# Nanobody substitutions against a putative thioesterase domain

A surface that mixes hydrocarbon with charge poses a chemical problem: a binder must cover the nonpolar groups without stripping water from polar groups that it cannot pair. The site considered here, on a putative thioesterase domain-containing protein from Oceanospirillales, combines leucines, tyrosines and acidic residues across helices, strands and loops. All structures and binding effects below come from computation, not experiment.

Target sequence: MLRAMEVDYRLYDGKQLQLTCPLSPNINDKGTFFGGSMSALTTICGWTMTSLKALEAGVNCDAVIAEQNLQFLTPARSELTAICECTTPETFTSCLQAGRRARLDLTVSLHSDGECVANFSGRYVAIPT

Starting nanobody: QVQLQESGGGLVQPGGSLRLSCAASGTFYGLLAMGWYRQAPGKERELVASITGDDKINYAESVEGRFTISRDNVKNTLYLQMNSLKPEDTAMYYCRDRLTNSWGQGTQVTVSS

Backbone model:
Amino acid sequence: MLRAMEVDYRLYDGKQLQLTCPLSPNINDKGTFFGGSMSALTTICGWTMTSLKALEAGVNCDAVIAEQNLQFLTPARSELTAICECTTPETFTSCLQAGRRARLDLTVSLHSDGECVANFSGRYVAIPT
Amino acid sequence: QVQLQESGGGLVQPGGSLRLSCAASGTFYGLLAMGWYRQAPGKERELVASITGDDKINYAESVEGRFTISRDNVKNTLYLQMNSLKPEDTAMYYCRDRLTNSWGQGTQVTVSS
Repeated sequence: MLRAMEVDYRLYDGKQLQLTCPLSPNINDKGTFFGGSMSALTTICGWTMTSLKALEAGVNCDAVIAEQNLQFLTPARSELTAICECTTPETFTSCLQAGRRARLDLTVSLHSDGECVANFSGRYVAIPT
Repeated sequence: QVQLQESGGGLVQPGGSLRLSCAASGTFYGLLAMGWYRQAPGKERELVASITGDDKINYAESVEGRFTISRDNVKNTLYLQMNSLKPEDTAMYYCRDRLTNSWGQGTQVTVSS
């Protein structure tokens, strides 16, 4: 599914992650973005941020999502950009380096044509392997 | 599923150069967090170079100044330019997607006089 969505990253500078997703493979019968693709993009954006923060802490982890909420605000009619910002909590890093699971609560906003079209929140858990 | 295929290895004399390529397919987020690793006979696999995000690059001390990691997100290809090769660079070289812990099959680099 995610490969067929043509997800790609646009930016990661250590604090902000942006992923993109084009309309064409994700279009519904109304000519707007399929809601399932919007949900998948926000979920994977948070998962990717959690995984990046675990790598930066120097710990190999599996990242999983424990809870999520997605609010659709308006139809999207063009390329989506998912934006996640995260300053790594010190407890996230210290828990992982001590060999324990670490929680990361993230928000992701979806944008299309400069307009926010959905808001996502997720609780992720990084699990040392 | 991410699939990685390395190429460009071979036999080269000390002081020579090689360019390794890693063709990636099945990624859903491009080449966001990638690395080159190597494993010499009888040794553990070690990080050679990594690239994360826009420009965060790290090199192993033993290759810094001689090796250059780069990528082409349009072609979904990761590169390792290896200059001034030494016999101790002899190893199987692997491409890794660090987010999914996916590995390629490796390409052999042999540096001998």

Numbering is sequential along each chain and follows no antibody scheme. Every substitution is in the binder, and each variant is built on and compared with the running best, initially the starting nanobody.

## 1. Leu32Trp

Binder Leu32, in CDR1, lies against the target's Tyr9, Tyr12 and Leu52. With tryptophan here, predicted affinity falls sharply, and the starting design stays. No reliable binding mode emerges, suggesting that the indole is too bulky for the space leucine occupies.

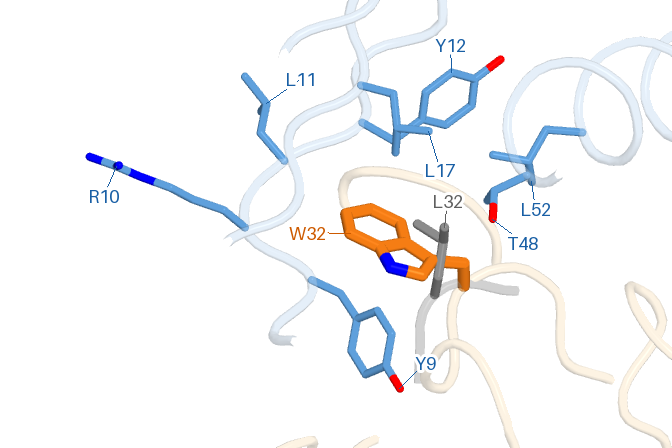
Leu32Trp near target Tyr9, Tyr12 and Leu52, with the old side chain gray, the new one orange and target residues blue. Throughout, dashed lines are the polar contacts of just the one model drawn; a bond that most other predictions lack is treated as absent in the text.

## 2. Gly26Tyr + Tyr29Leu + Gly53Gln

In CDR1, Gly26 grazes target Arg3 and Tyr29 skims target residues 7–9; in CDR2, the Gly53 backbone hydrogen-bonds to target Tyr9. The variant ranks lower and is discarded. Tyr26 finds no lasting partner, Leu29 meets target Leu19, and Gln53 reaches target Tyr12 and Glu56. These gains may not repay the lost Gly53 bond and binder Thr52's lost contact with target Tyr12.

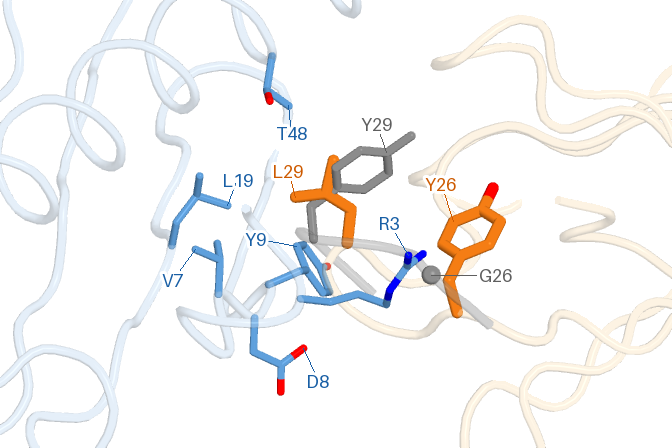
Tyr29Leu and Gly26Tyr beside target Arg3, Tyr9 and Leu19.

## 3. Tyr29Ile

Binder Tyr29 makes only glancing contact with target Val7, Asp8 and Tyr9. Predicted affinity rises with isoleucine, giving a new running best. Ile29 settles against target Thr48, so a compact nonpolar group probably fits better than the phenol. The gain comes despite framework Arg71 losing its hydrogen bond to target Tyr9, and binder Asp54 approaching the like-charged target Glu56.

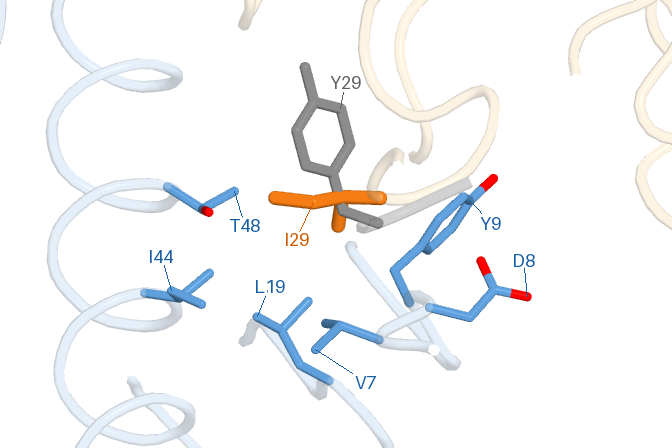
Tyr29Ile among target Val7, Asp8, Tyr9 and Thr48.

## 4. Ile29Pro + Thr52Ile

Binder Ile29 rests on target Thr48, while Thr52 in CDR2 now has no consistent partner. The pair is predicted to be tolerated, ranking about level, and is not adopted. Pro29 contacts target Asp8, Leu19 and Thr48, Ile52 covers target Tyr12, and binder Phe28 gains nonpolar neighbors. Binder Asp54 loses contact with target Tyr12 and Asp13, which may offset the added packing.

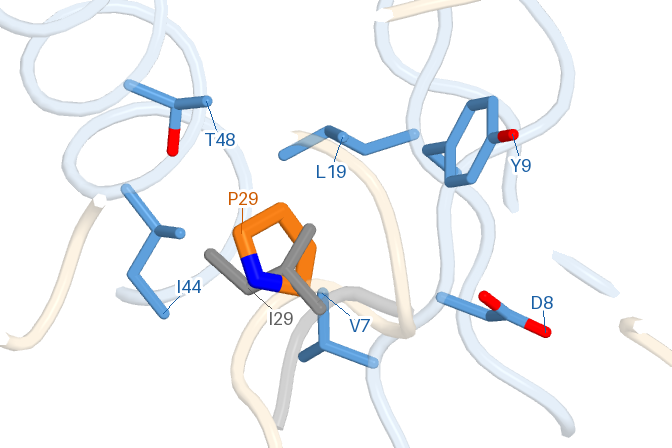
Ile29Pro near target Asp8, Leu19 and Thr48.

## 5. Thr27Trp + Gly30His + Asp54Phe

In CDR1, Thr27 hydrogen-bonds to the backbone of target Arg3, and Gly30 brushes target Asp8 and Tyr9. In CDR2, Asp54 pairs backbones with target Tyr12 and contacts target Asp13. The combination is computed to be strongly unfavorable and is dropped. The nanobody docks differently, with Trp27 on target Leu55 and Glu56, Phe54 on target Leu2, Val7, Tyr9 and Leu19, and His30 unengaged. The new aromatic contacts apparently cannot replace the earlier arrangement.

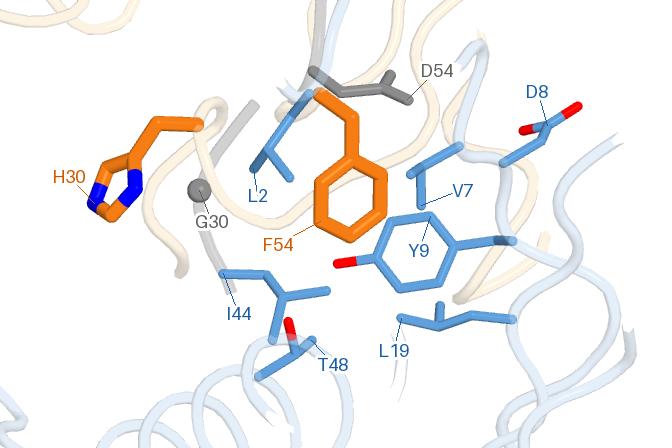
Asp54Phe and Gly30His near target Leu2, Val7, Tyr9 and Leu19, with the old binder laid onto the new pose.

## 6. Thr27Leu + Leu31Arg

Binder Thr27 bonds to the target's Arg3 backbone, and Leu31, also in CDR1, scarcely reaches target Tyr9. The variant ranks far lower and is rejected. Its placement on the target is uncertain. Removing the threonine hydroxyl or putting charge at a nonpolar position could each be responsible.

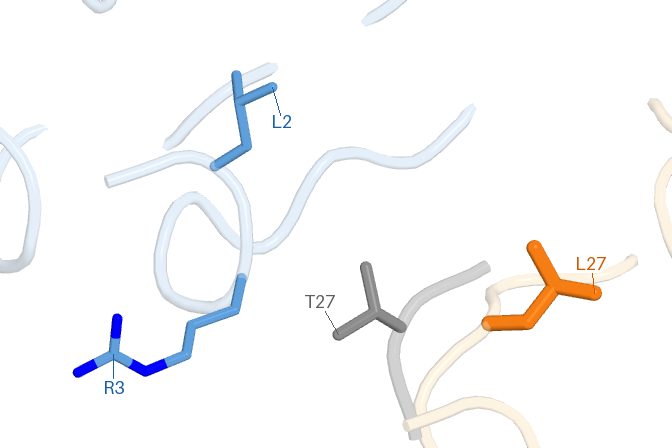
Thr27Leu beside target Leu2 and Arg3, with the variant laid onto the earlier pose.

## 7. Ile29Pro + Thr52Ile + Lys56Arg

Binder Ile29 touches target Thr48, whereas Thr52 and Lys56 in CDR2 lack persistent contacts. This set is predicted to be advantageous and becomes the running best. Pro29 and Ile52 pack as in variant 4, while Arg56 lies against target Tyr12 and Gly14 and forms a salt bridge with target Glu56. Only Lys56Arg distinguishes the two variants, so it earns the credit in this background. Its flat guanidinium probably serves both the aromatic ring and the carboxylate better than lysine's amine.

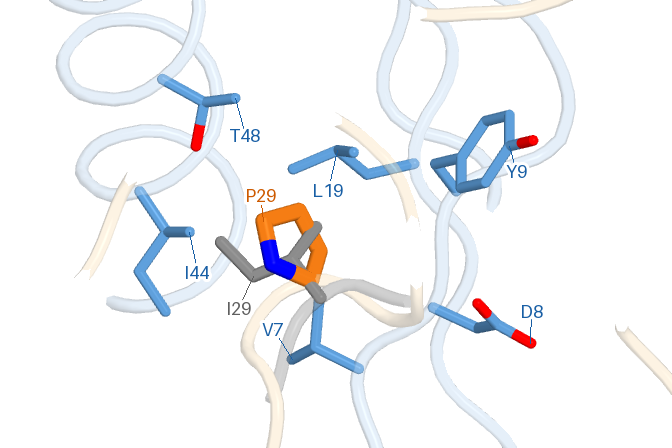
Ile29Pro with target Val7, Asp8, Leu19 and Thr48.

## 8. Phe28Leu + Gly53Arg + Asp54Glu

Phe28 in CDR1 contacts target Leu2, Val7 and Ile44. Binder Gly53 lightly touches target Tyr9 and Tyr12, and Asp54 meets target Leu11 and the Tyr12 backbone. Predicted affinity falls steeply, leaving the running best unchanged. Leu28 retains only target Ile44, and Glu54 disengages. Arg53 forms a salt bridge with target Glu56 and takes over binder Arg56's packing on target Tyr12, an exchange that seemingly cannot cover the losses.

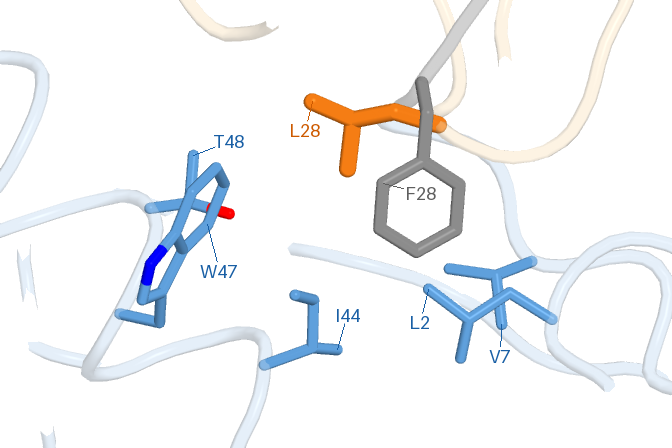
Phe28Leu near target Leu2, Val7 and Ile44.

## 9. Thr27Glu + Asn101Gly

In the running best, neither Thr27 nor the CDR3 residue Asn101 holds a stable target contact. The variant ranks higher, and both substitutions are carried forward. Glu27 only grazes target Arg3 and Gly101 remains unengaged, but binder Phe28 takes over target Asp8, Leu19 and Thr48 from Pro29. Better seating of the phenyl ring or weak charge attraction may contribute; neither substitution can be credited alone.

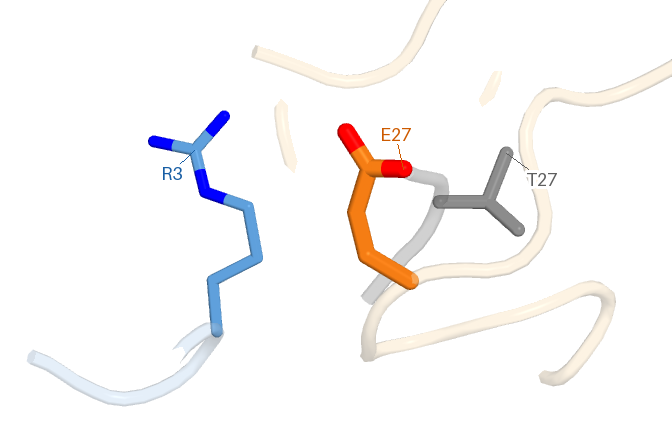
Thr27Glu near target Arg3, with the old binder laid onto the new pose.

## 10. Glu27Asp + Arg98Tyr

Binder Glu27 just reaches target Arg3, and Arg98 in CDR3 leans on target Leu55. The pair is predicted to be severely damaging and is set aside. Asp27 hydrogen-bonds to the backbone of target residues 1–3, and Tyr98 keeps the contact with target Leu55. Binder Phe28, however, leaves target Val7, Asp8 and Leu19, suggesting that the new bonds come at the expense of more valuable packing.

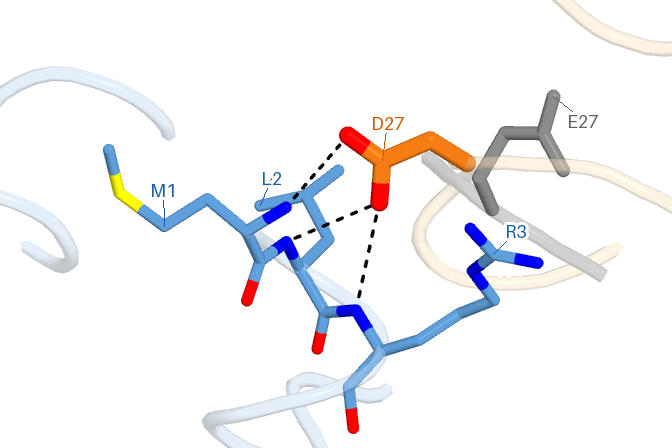
Glu27Asp beside target Met1, Leu2 and Arg3, with the old binder laid onto the new pose.

## 11. Leu31Val

Binder Leu31 has only marginal contact with target Tyr9. Valine is computed to be highly unfavorable, so leucine stays. Val31 has no regular target partner, and CDR2 loosens: Asp54 loses packing and a hydrogen bond with target Tyr12, and Arg56 loses packing on target Asp13. Direct contacts at position 31 do not explain so large an effect; leucine may support the binding loops from within.

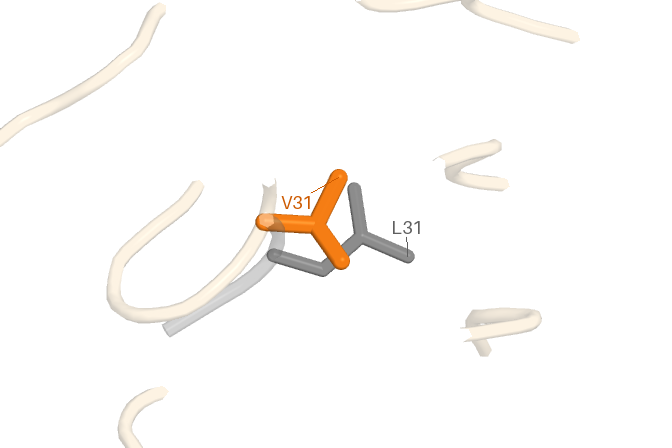
Leu31Val, with no target residue close enough to be drawn.

## 12. Pro29Asp + Ile52Phe + Leu99Asp

Binder Pro29 now skims target Tyr9, Ile52 covers target Tyr12, and Leu99 in CDR3 sits on the target's helical Ser51 and Leu52. Predicted affinity falls heavily, and the variant is discarded. The model finds no dependable complex. Burying a carboxylate against the helix is a plausible cost, though the other substitutions may share responsibility.

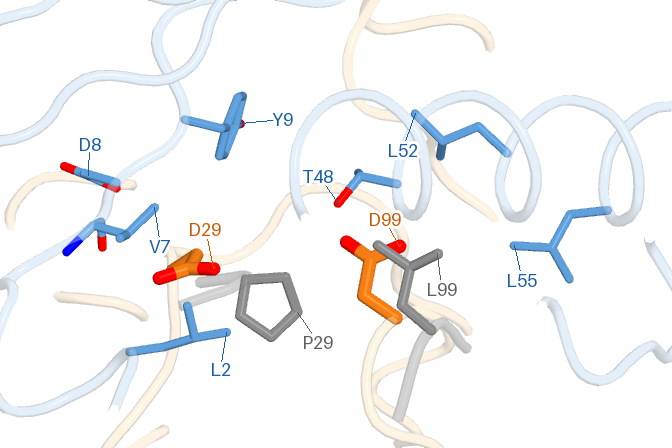
Leu99Asp and Pro29Asp near target Tyr9, Leu52 and Leu55, with the variant laid onto the earlier pose.

## 13. Phe28Val + Asp54Tyr + Leu99Gln

Binder Phe28 spans target Val7, Asp8, Leu19, Ile44 and Thr48. Binder Asp54 engages target Leu11 and Tyr12, and Leu99 contacts target Ser51 and Leu52. The variant ranks much lower and is not kept. No convincing pose results, plausibly because three separate contact regions change size or polarity at once.

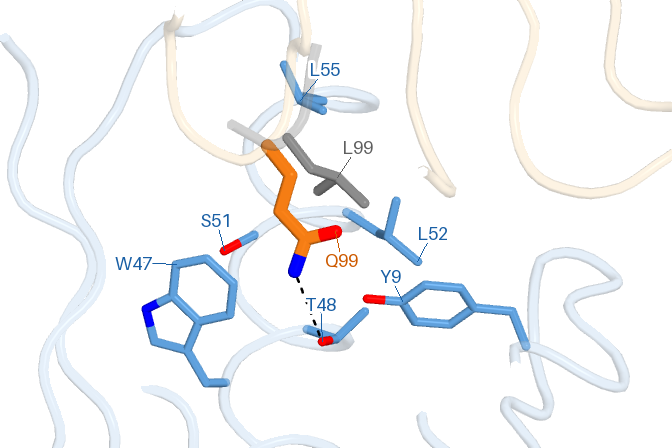
Leu99Gln near target Ser51, Leu52 and Leu55.

## 14. Pro29Gly + Leu32Tyr

Binder Pro29 brushes target Tyr9, and Leu32 lies against target Tyr9 and Leu52. These substitutions are predicted to be very damaging and are dropped. Gly29 is unengaged, Tyr32 keeps only target Tyr9, and binder Phe28 loses target Asp8, Leu19 and Thr48. Crowding at position 32 would agree with variant 1, although glycine may also slacken the loop.

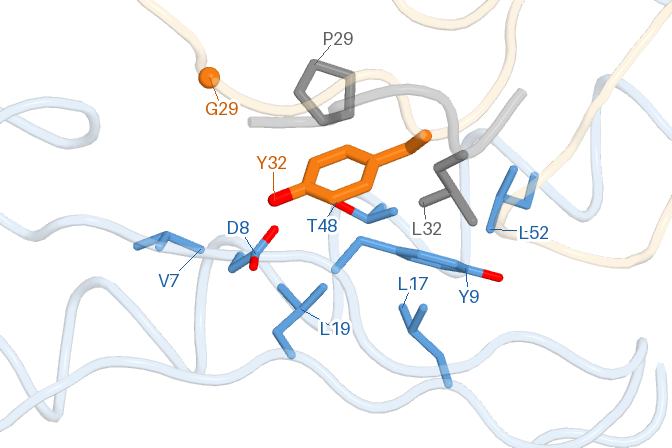
Leu32Tyr and Pro29Gly among target Tyr9, Leu19, Thr48 and Leu52.

## 15. Leu31Phe + Gly53Asp + Arg56Ser

Binder Leu31 and Gly53 graze target Tyr9 and Tyr12, respectively. Binder Arg56 runs along target residues 12–14, bonding to the Asp13 backbone and pairing with target Glu56. Predicted affinity falls markedly, and the running best stands. Asp53 hydrogen-bonds to target Tyr9, but Phe31 and Ser56 lack lasting contacts, and binder Asp54 loses its bonds to target Tyr12. Removing a cation while adding an anion probably suits this acidic region poorly, and the change at position 31 may add to the cost.

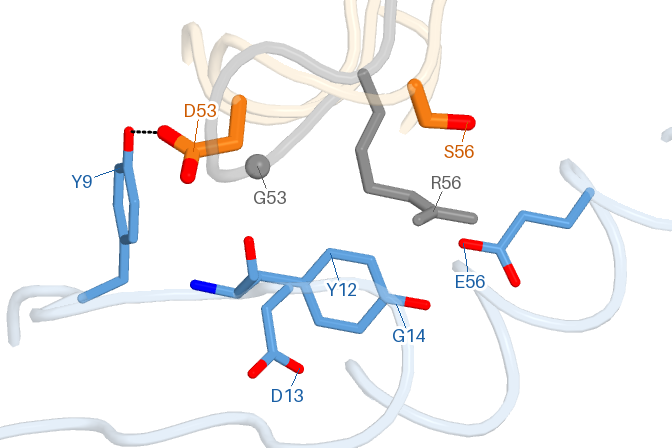
Arg56Ser and Gly53Asp near target Tyr9, Tyr12, Asp13 and Glu56.

## 16. Asp54Ser + Arg56Val

Binder Asp54 contacts target Leu11 and bonds to the target's Tyr12 backbone, while Arg56 engages target residues 12–14 and Glu56. The variant ranks lower and is not retained. Val56 loses all of arginine's contacts, but Ser54 preserves the backbone pairing with target Tyr12, which may be why the decline is smaller than in variant 15.

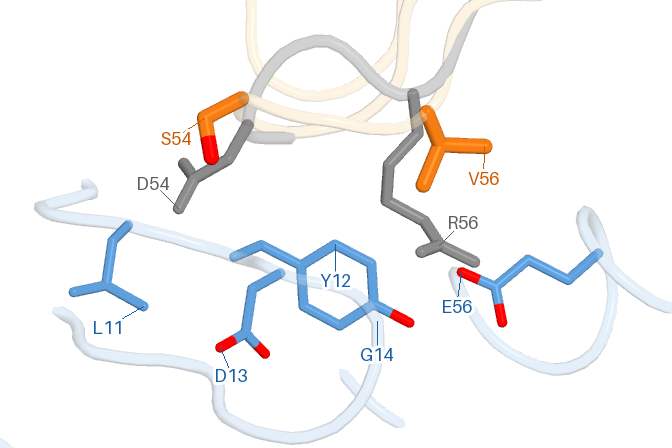
Arg56Val and Asp54Ser near target Leu11, Tyr12, Asp13 and Glu56.

## What the predictions favor at this site

The best design overall is variant 9, which ranks far above the start and has a confidently modelled interface. It differs from the start by Thr27Glu + Tyr29Pro + Thr52Ile + Lys56Arg + Asn101Gly.

Final nanobody: QVQLQESGGGLVQPGGSLRLSCAASGEFPGLLAMGWYRQAPGKERELVASIIGDDRINYAESVEGRFTISRDNVKNTLYLQMNSLKPEDTAMYYCRDRLTGSWGQGTQVTVSS

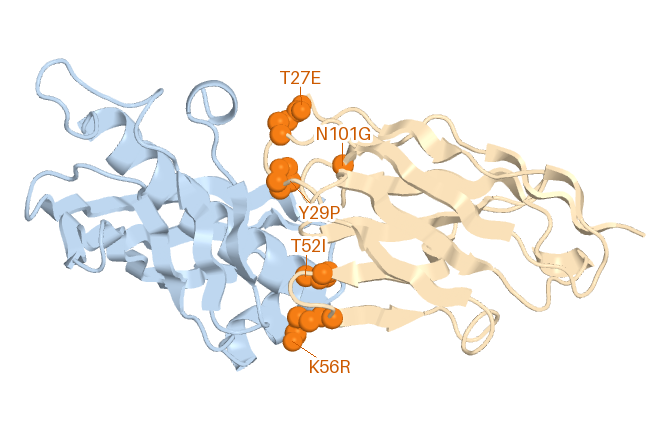
The final complex, with the target pale blue, the binder pale orange and side chains that differ from the start as orange spheres.

The predictions favor closely fitted nonpolar side chains: phenylalanine at binder position 28 over target Val7, Leu19, Ile44 and Thr48, leucine at 32 against target Tyr9 and Leu52, and leucine at 99 on the target helix. Binder Arg98 adds contact with target Leu55, and framework Asn73 hydrogen-bonds to target Tyr9. Position 29 accepts isoleucine or proline, and position 31 favors leucine despite making little contact.

Around target Tyr12, the favored binder arrangement is Ile52 on the ring, Asp54 bonded to the backbone, and Arg56 reaching target Glu56. The changes to avoid are aromatic bulk at 32, shortening Leu31, shrinking Phe28, polar groups at 99 and removal of Arg56, although only Leu32Trp and Leu31Val among these are tested alone. Additional hydrogen bonds or salt bridges bring no predicted benefit where they come at the cost of these contacts.